The starting design is an antibody Fv set against a mostly helical face of competence protein ComFB from Gammaproteobacteria.

Target sequence: MDFTSIHNYYEHLVIDYLQTDVIPRVNNKSGVEDRSTDFFLDVACYALSKLPSRYMRHEIDMAFYMEQDERIQMVSVVKKTVDEAVEFITENFNKDERYE

Starting Fv: VH: EVQLVESGGGLVQPGGSLRLSCAASGFTIKLLNMNWVRQAPGKGLEWVGEIKGELLGSTTHYAESVKGRFTISRDDSKNSLYLQMNSLKTEDTAVYYCARGIKGANPEFPTEYSREPWGQGTTVTVSS VL: DIVMTQTPLSLSVTPGQPASISCKSSQSLLNYLGLTNLNWVLQKPGQSPQRLIYEVSYRDSGVPDRFSGSGSGTDFTLKISRVEAEDVGVYYCMQSLKGRTFGQGTKLEIK

Predicted structure:
């Protein structure tokens, strides 16, 4: 059984939001150390655990059959959920906790 | 300020090898997608290949014209992108640019970055 | 591979007049998020290339609003409502769906 053709649309939105906005916004600040890949993976995992699922087999079919209002709502939920995850992981992803 | 600087260009004979470097400053390239683009003298732009950010598995993709001969890599400790060019041909003669490619997939997500930076280029001449 | 075809390859425009560049892709540029991966890039004389427009119609920061992109499916257009001397250069459409592919370029000149 090959599940590689089954995709969660929310996973794609989270990755896209991380890549296009979160990483550039969180990193590259003067006087602040960049967050690691593990930080953003933890953010993604935390956010996805709080998001619903929207499975599809073909990306084009999802884009074609999805109403604009539904897409806008999903983008809004992803943005809010990921931003909250960044705050949560920041509070729990510190050097002392990681070294213990 | 965000900056990309290419280096390592020069004159090389057909069949030879050359390694180009691209040093990034003002941002960290590890998590971002990076590209090589070239321009032959008097010709248009031609994409060479890309390396995806680490969150996307650092996978590489190449134009058919260079596949199997060119290799893109990244050194995180030096915040630098590399293009290893083997089995060079005269048609590989060009100015080589590196470019960041992280913006623009979904306009509904706001971006904090302005224009996507390109380097100034480094010249490779393949001639006998 | 996705082939990008531009017309015209050269354009000579009187300052203040409009300009239009057509771009056609060999296949749809629509991705899994419902976004069309079509970009416009400008290379001014003696300069490195810079992106002007992404996702068909969205201008990058600092790009004047006299530049507009439109199109869908496989047919796309870049318009400059009033050409200025600083707009001289070579314009490329570029797909970013599967790797990247540039059109042949359109050289814009002032007559």
């Amino acid at each position: 059984m090959d599940f590689t053709s089954i995709h969660n649309y929310y996973e794609h939105l989270v990755i896209d939001y991380l890549q296009t906005d979160v990483i550039p916004r969180v990193n590259n600040k003067s006087g602040v150390e960049d967050r690691s890949t593990d930080f953003f993976l933890d953010v993604a995992c935390y956010a996805l655990s709080k998001l619903p699922s929207r499975y599809m087999r073909h990306e084009i079919d999802m884009a074609f059959y999805m109403e604009q209002d539904e897409r806008i709502q999903m983008v809004s939920v992803v943005k809010k959920t990921v931003d909250e995850a960044v705050e949560f992981i920041t509070e729990n992803f510190n050097k002392d906790e990681r070294y213990e | 300020e965000v900056q990309l600087v290419e280096s390592g260009g020069g004159l090389v004979q057909p069949g030879g090898s050359l390694r180009l470097s691209c040093a990034a400053s003002g941002f960290t390239i590890k998590l971002l997608n990076m590209n090589w683009v070239r321009q032959a003298p008097g010709k248009g732009l031609e994409w060479v290949g890309e390396i995806k950010g680490e969150l996307l598995g650092s996978t590489t993709h190449y134009a058919e014209s260079v596949k199997g001969r060119f290799t893109i890599s990244r050194d995180d400790s030096k915040n630098s992108l590399y293009l290893q060019m083997n089995s060079l041909k005269t048609e590989d003669t060009a100015v080589y640019y590196c470019a960041r490619g992280i913006k623009g997939a979904n306009p509904e997500f706001p971006t904090e970055y302005s224009r996507e930076p390109w380097g100034q280029g480094t010249t490779v001449t393949v001639s006998s | 591979d996705i082939v990008m075809t531009q017309t015209p390859l050269s354009l000579s425009v009187t300052p203040g007049q409009p300009a239009s560049i057509s771009c056609k892709s060999s296949q749809s540029l629509l991705n899994y998020l419902g976004l069309t991966n079509l970009n416009w890039v400008l290379q001014k004389p003696g300069q490195s290339p810079q992106r002007l427009i992404y996702e068909v119609s969205y201008r990058d920061s600092g790009v004047p609003d006299r530049f507009s992109g439109s199109g869908s499916g496989t047919d796309f257009t870049l318009k400059i409502s009033r050409v200025e001397a600083e707009d001289v250069g070579v314009y490329y459409c570029m797909q970013s769906l599967k790797g990247r592919t540039f059109g042949q370029g359109t050289k814009l000149e002032i007559k």

Every structure and every effect on binding here comes from computational prediction, and none is measured. Residues are numbered sequentially along each chain, without an antibody numbering scheme.

In CDR-H1, heavy T28 and L31 hydrogen-bond to the target, and the leucine also rests against target I23, T37 and F40. Alongside, heavy E54, L55 and L56 of CDR-H2 cover target L18, Q19, T37 and L41. CDR-H3 meets target P24 through heavy I102 and Y113, while light Y32 and L33 of CDR-L1 lie against target Y9, H12, L13, D16 and E59. This design is the initial baseline, the best so far, against which a variant is judged.

## Light N31R

Light N31, in CDR-L1, only grazes target A63. Computationally, the variant with arginine here binds less well than the baseline. It has no reliable pose, so its contacts cannot explain the loss.

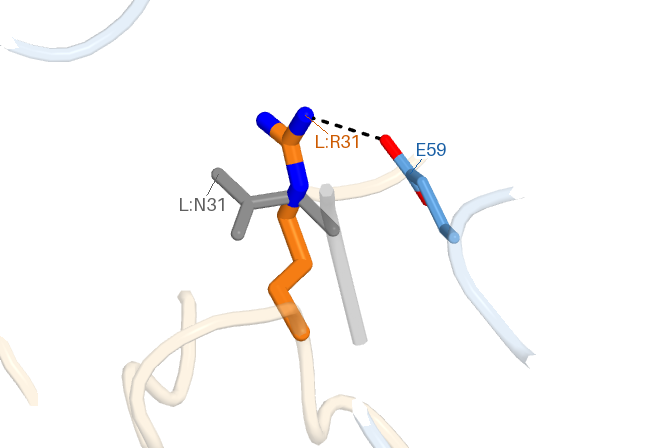
Light N31R near target E59, with the old side chain gray, the new one orange and target residues blue. In every panel, a dashed line is a polar contact in that particular model; some don't hold up in repeat predictions, and the text doesn't count them.

## Heavy A105K

This mutation puts lysine at a CDR-H3 alanine that makes no consistent target contact. What it produces is weaker predicted binding. The complex becomes uncertain, perhaps because the loop cannot accommodate a long, charged side chain here.

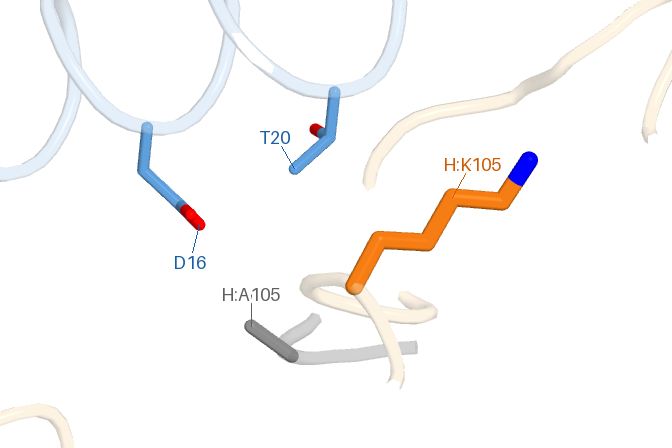
Heavy A105K with target D16 and T20.

## Light L33I

Light L33 lies against target Y9, L13 and D16. In the isoleucine variant, the modelled hold on the target is weaker, and no clear pose emerges. Both residues are hydrophobic, so the position of the branch probably matters.

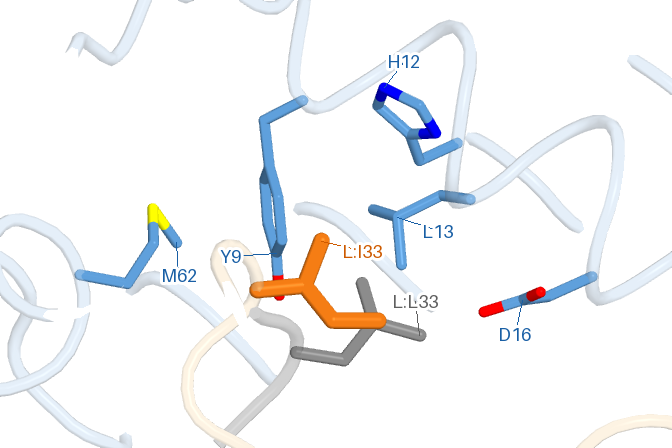
Light L33I among target Y9, H12, L13, D16 and M62.

## Heavy T111R

Heavy T111, in CDR-H3, brushes target D21. The arginine variant's predicted grip is looser than before. A salt bridge to that aspartate is chemically plausible, but there is no dependable structure to show one, and arginine may simply be too long.

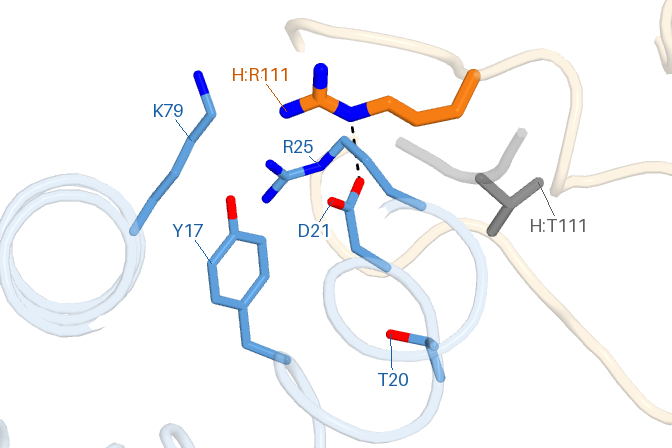
Heavy T111R with target Y17, T20, D21, R25 and K79.

## Heavy L31I

Heavy L31 nestles against target I23, T37 and F40, and its backbone hydrogen-bonds to target Q19. With isoleucine, computed binding compares unfavorably with the baseline. The Fv cannot be placed with confidence; branching next to the backbone may spoil the fit.

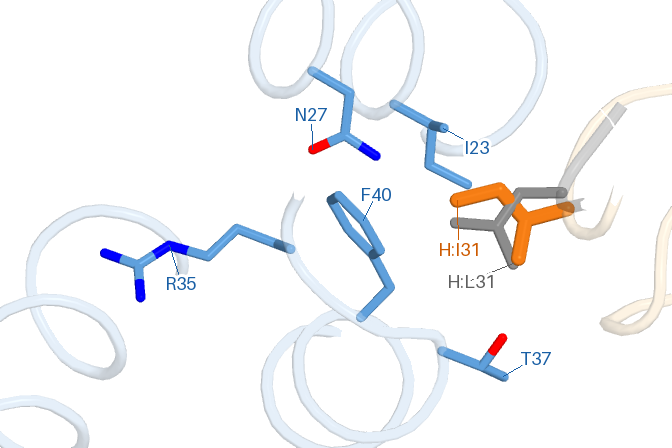
Heavy L31I beside target I23, N27, R35, T37 and F40.

## Heavy G26Y

Tyrosine replaces a CDR-H1 glycine that just reaches target N28. The predicted result is essentially unaltered binding, and the mutation is not kept. The ring finds no lasting partner, which suggests it lies outside the interface, although light Y32 gains a hydrogen bond to target H12.

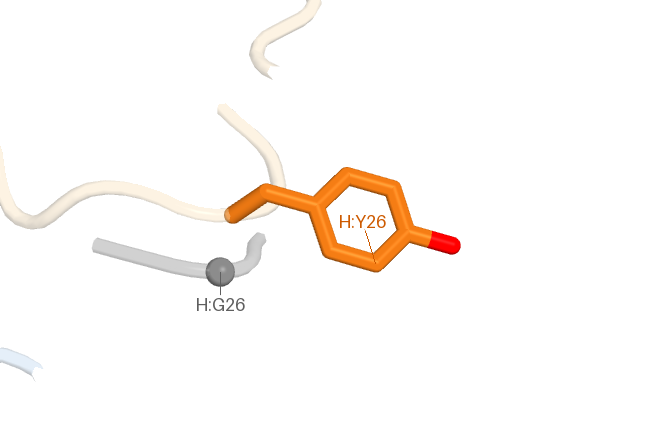
Heavy G26Y, with no target residue near enough to draw.

## Heavy L55I

Heavy L55 contacts target L18 and L41. In the isoleucine variant, the expected hold is about the same, so leucine stays. Isoleucine touches target Q19 and L41, and new packing appears elsewhere: heavy I102 with target T20, heavy E108 with target V75, and light L33 with target H12. This hydrophobic patch seems to accept either shape.

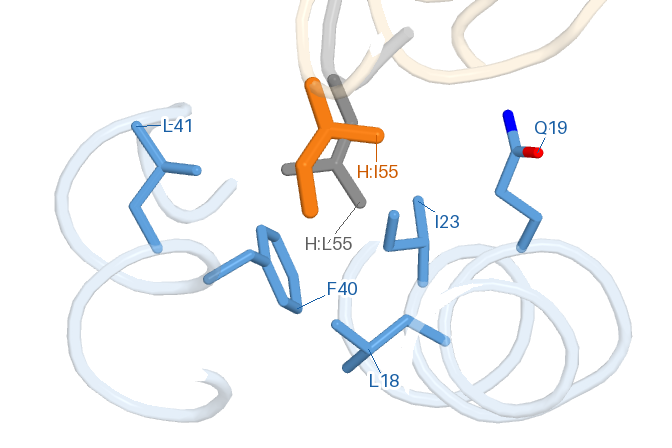
Heavy L55I among target L18, Q19, I23, F40 and L41.

## Heavy L56H

Heavy L56 leans on target Q19. The histidine variant's modelled grip is looser than the baseline's. No trustworthy pose results, and a polar ring may be a poor substitute for aliphatic packing.

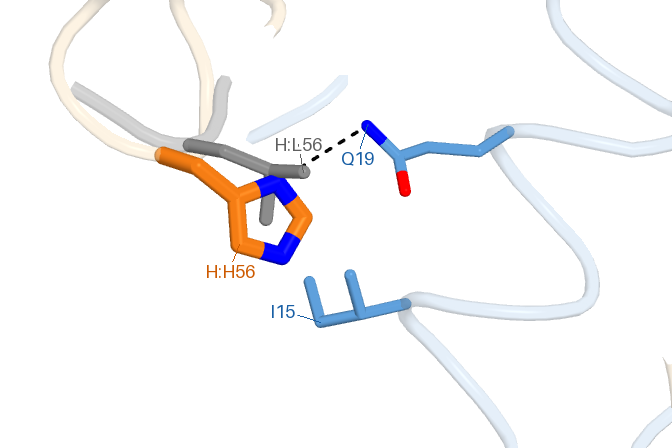
Heavy L56H with target I15 and Q19.

## Heavy L56G

Glycine at the same position removes the side chain that meets target Q19. Computationally, this variant binds less favorably than the baseline. Its placement is uncertain, with lost packing and a more flexible CDR-H2 both possible causes.

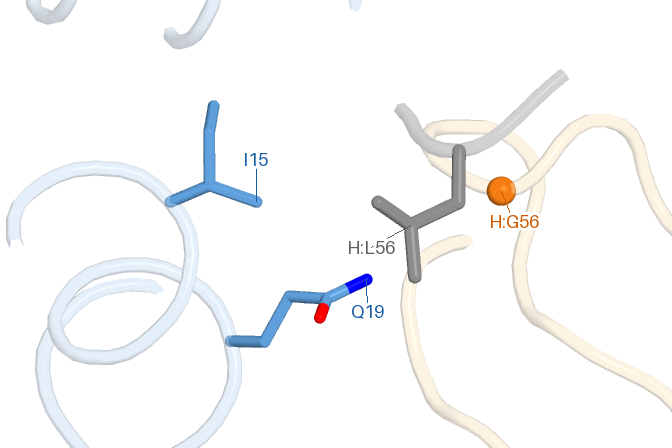
Heavy L56G beside target I15 and Q19.

## Heavy L56Y

Tyrosine offers target Q19 a large ring and a hydroxyl in place of heavy L56. What this yields is weaker predicted binding, again without a settled pose. Taken with histidine and glycine, it suggests that the site prefers leucine's medium-sized, nonpolar shape.

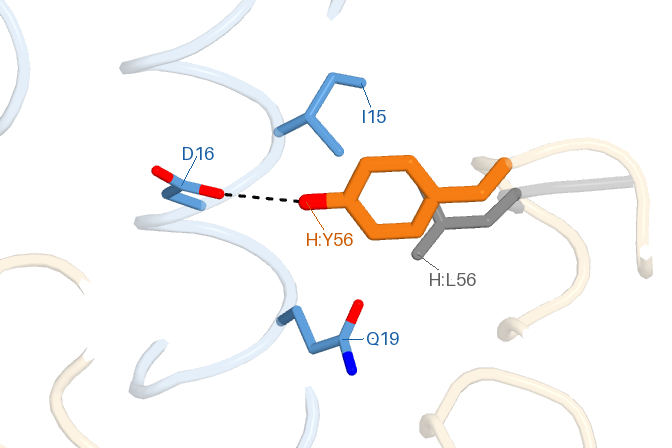
Heavy L56Y with target I15, D16 and Q19.

## Heavy I102T

Heavy I102 sits on target P24. In the threonine variant, the predicted hold is effectively unchanged, and the baseline keeps isoleucine. Threonine meets target T20 instead, while heavy E108 picks up target V75, and light Y32 and L33 pick up target M56 and H12, respectively. A large hydrophobic side chain appears dispensable here.

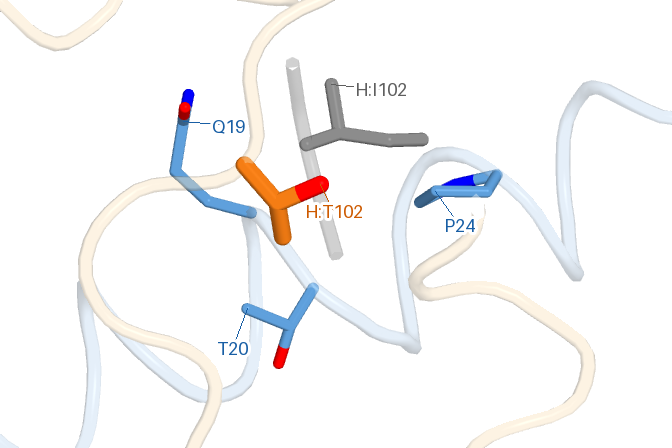
Heavy I102T near target Q19, T20 and P24.

## Heavy T28Y

Heavy T28 hydrogen-bonds to target D34 and, through its backbone, to target N28. The tyrosine variant's computed grip is looser than before. The pose is unresolved, but tyrosine probably carries its hydroxyl too far out to preserve the bond to the aspartate.

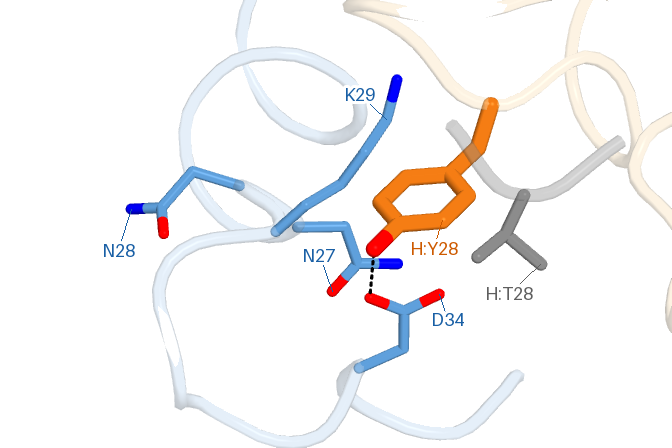
Heavy T28Y with target N27, N28, K29 and D34.

## Heavy E54R

Heavy E54 both presses against and hydrogen-bonds to target T37. The variant carrying arginine is predicted to bind less well than the baseline. No convincing complex forms, possibly because the mutation reverses the charge and replaces a hydrogen-bond acceptor with a bulkier donor.

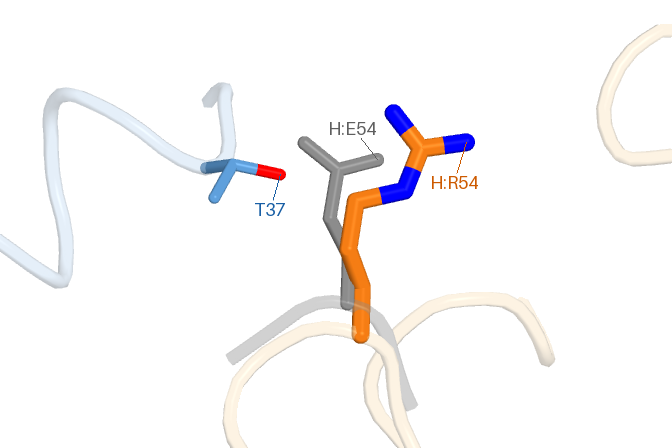
Heavy E54R beside target T37.

## Heavy N106V

Valine replaces a CDR-H3 asparagine in glancing contact with target V75. What this produces is much tighter predicted binding, and the variant becomes the baseline.

The valine packs against target D16. Heavy E108 gains a salt bridge with target R71, and heavy L32 and I102 settle onto target Q19 and T20, respectively. Heavy L31 loses its contact with target F40, as does light L33 with target D16. A compact nonpolar residue may suit the neighborhood of target L13 and V75 better than an amide, helping the whole loop to seat.

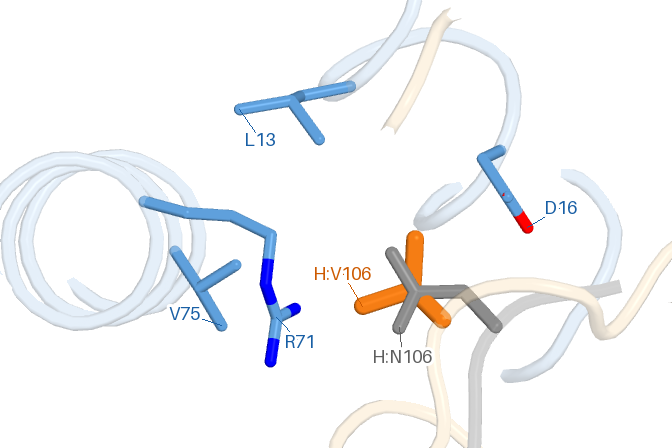
Heavy N106V among target L13, D16, R71 and V75.

## Heavy P110Y

In the new baseline, heavy P110 of CDR-H3 rests on target T20. In the tyrosine variant, the modelled hold is stronger, so this mutation is carried forward with heavy N106V. Tyrosine has the same partner, leaving the gain unexplained by contacts alone. Its broader surface or release from proline's backbone constraint could contribute.

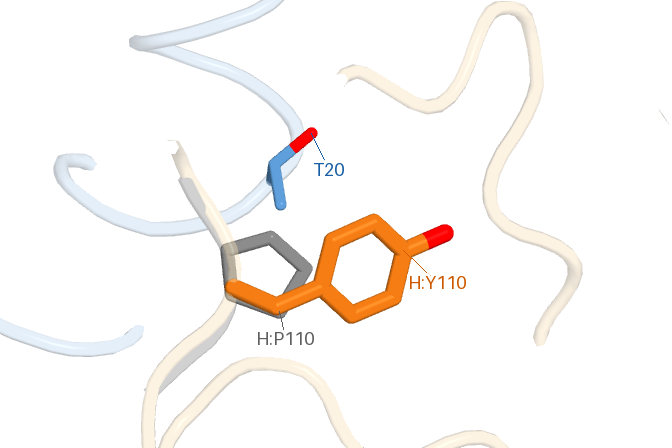
Heavy P110Y with target T20.

## Light Y32N

Light Y32 now lies against target Y9, H12 and D16, hydrogen-bonding to the aspartate and the histidine's backbone. The asparagine variant's predicted grip is no tighter or looser to speak of, and tyrosine is retained. Asparagine hydrogen-bonds to target H12. Light L33 adds packing with that histidine and a bond from its own backbone to target Y9, while heavy L56 regains target Q19. These contacts may offset the missing ring.

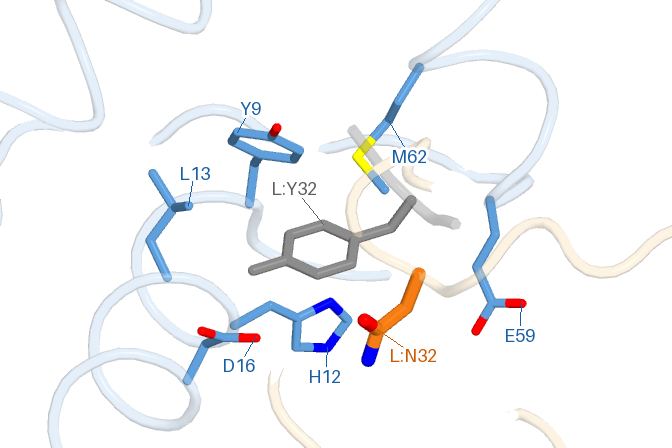
Light Y32N among target Y9, H12, L13, D16, E59 and M62.

## Heavy G104R

Heavy G104, in CDR-H3, skims target D16. Computationally, the arginine variant binds far less favorably than the baseline and is set aside. Arginine makes only marginal contact with target H12, D16 and T20. Light Y32 loses target Y9 and trades its bond to the target H12 backbone for another to that residue, and light L35 loses target R71. Heavy L56 gains target Q19 and light L33 a backbone bond to target Y9, apparently without compensating. Added bulk, or the loss of glycine's flexibility, probably disturbs how CDR-H3 and CDR-L1 sit together.

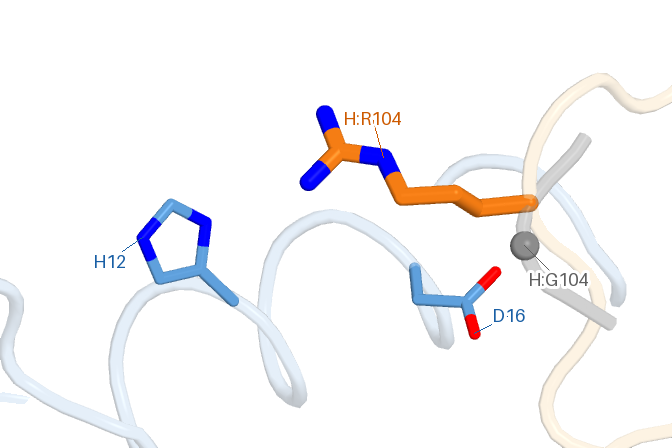
Heavy G104R beside target H12 and D16.

## The resulting design

The best design carries heavy N106V and P110Y, and is predicted to bind far better than the start, with a confidently modelled interface.

Final Fv: VH: EVQLVESGGGLVQPGGSLRLSCAASGFTIKLLNMNWVRQAPGKGLEWVGEIKGELLGSTTHYAESVKGRFTISRDDSKNSLYLQMNSLKTEDTAVYYCARGIKGAVPEFYTEYSREPWGQGTTVTVSS VL: DIVMTQTPLSLSVTPGQPASISCKSSQSLLNYLGLTNLNWVLQKPGQSPQRLIYEVSYRDSGVPDRFSGSGSGTDFTLKISRVEAEDVGVYYCMQSLKGRTFGQGTKLEIK

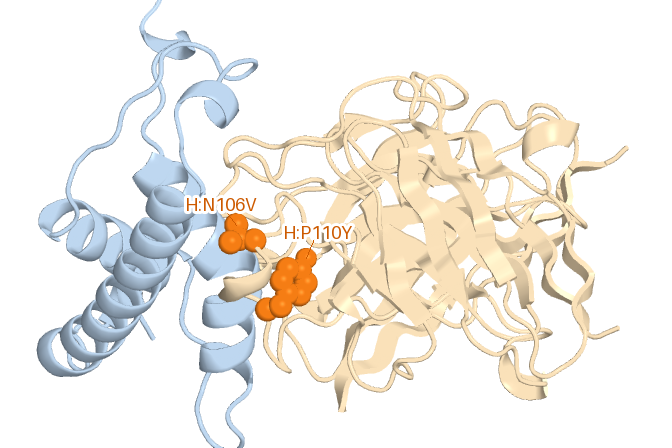
The whole final complex, with the target pale blue, the binder pale orange, and the heavy N106V and P110Y side chains as orange spheres.

The predictions favor a CDR-H3 that lays nonpolar and aromatic side chains on the target's helices. Valine at heavy 106, which meets target V75 in the final complex, gives the largest gain, and tyrosine at heavy 110 adds to it over target T20. Heavy F109 spans target L13, D16, Y17, T20, V75 and K79, heavy E108 pairs with target R71, and heavy Y113 covers target P24, R25 and N28, though no variant tests these three positions.

Around that loop, the predictions favor leucine at heavy 31, heavy 56 and light 33, with heavy T28 and E54 as hydrogen-bond partners for target D34 and T37. There is more latitude at heavy 26, 55 and 102 and light 32, where the mutations tried make little difference.

They argue against long, positively charged side chains at heavy 54, 104, 105 and 111 or light 31, even where acidic target residues lie close by. They also disfavor tyrosine at heavy 28, rings or glycine at heavy 56, and even the modest change to isoleucine at heavy 31 or light 33.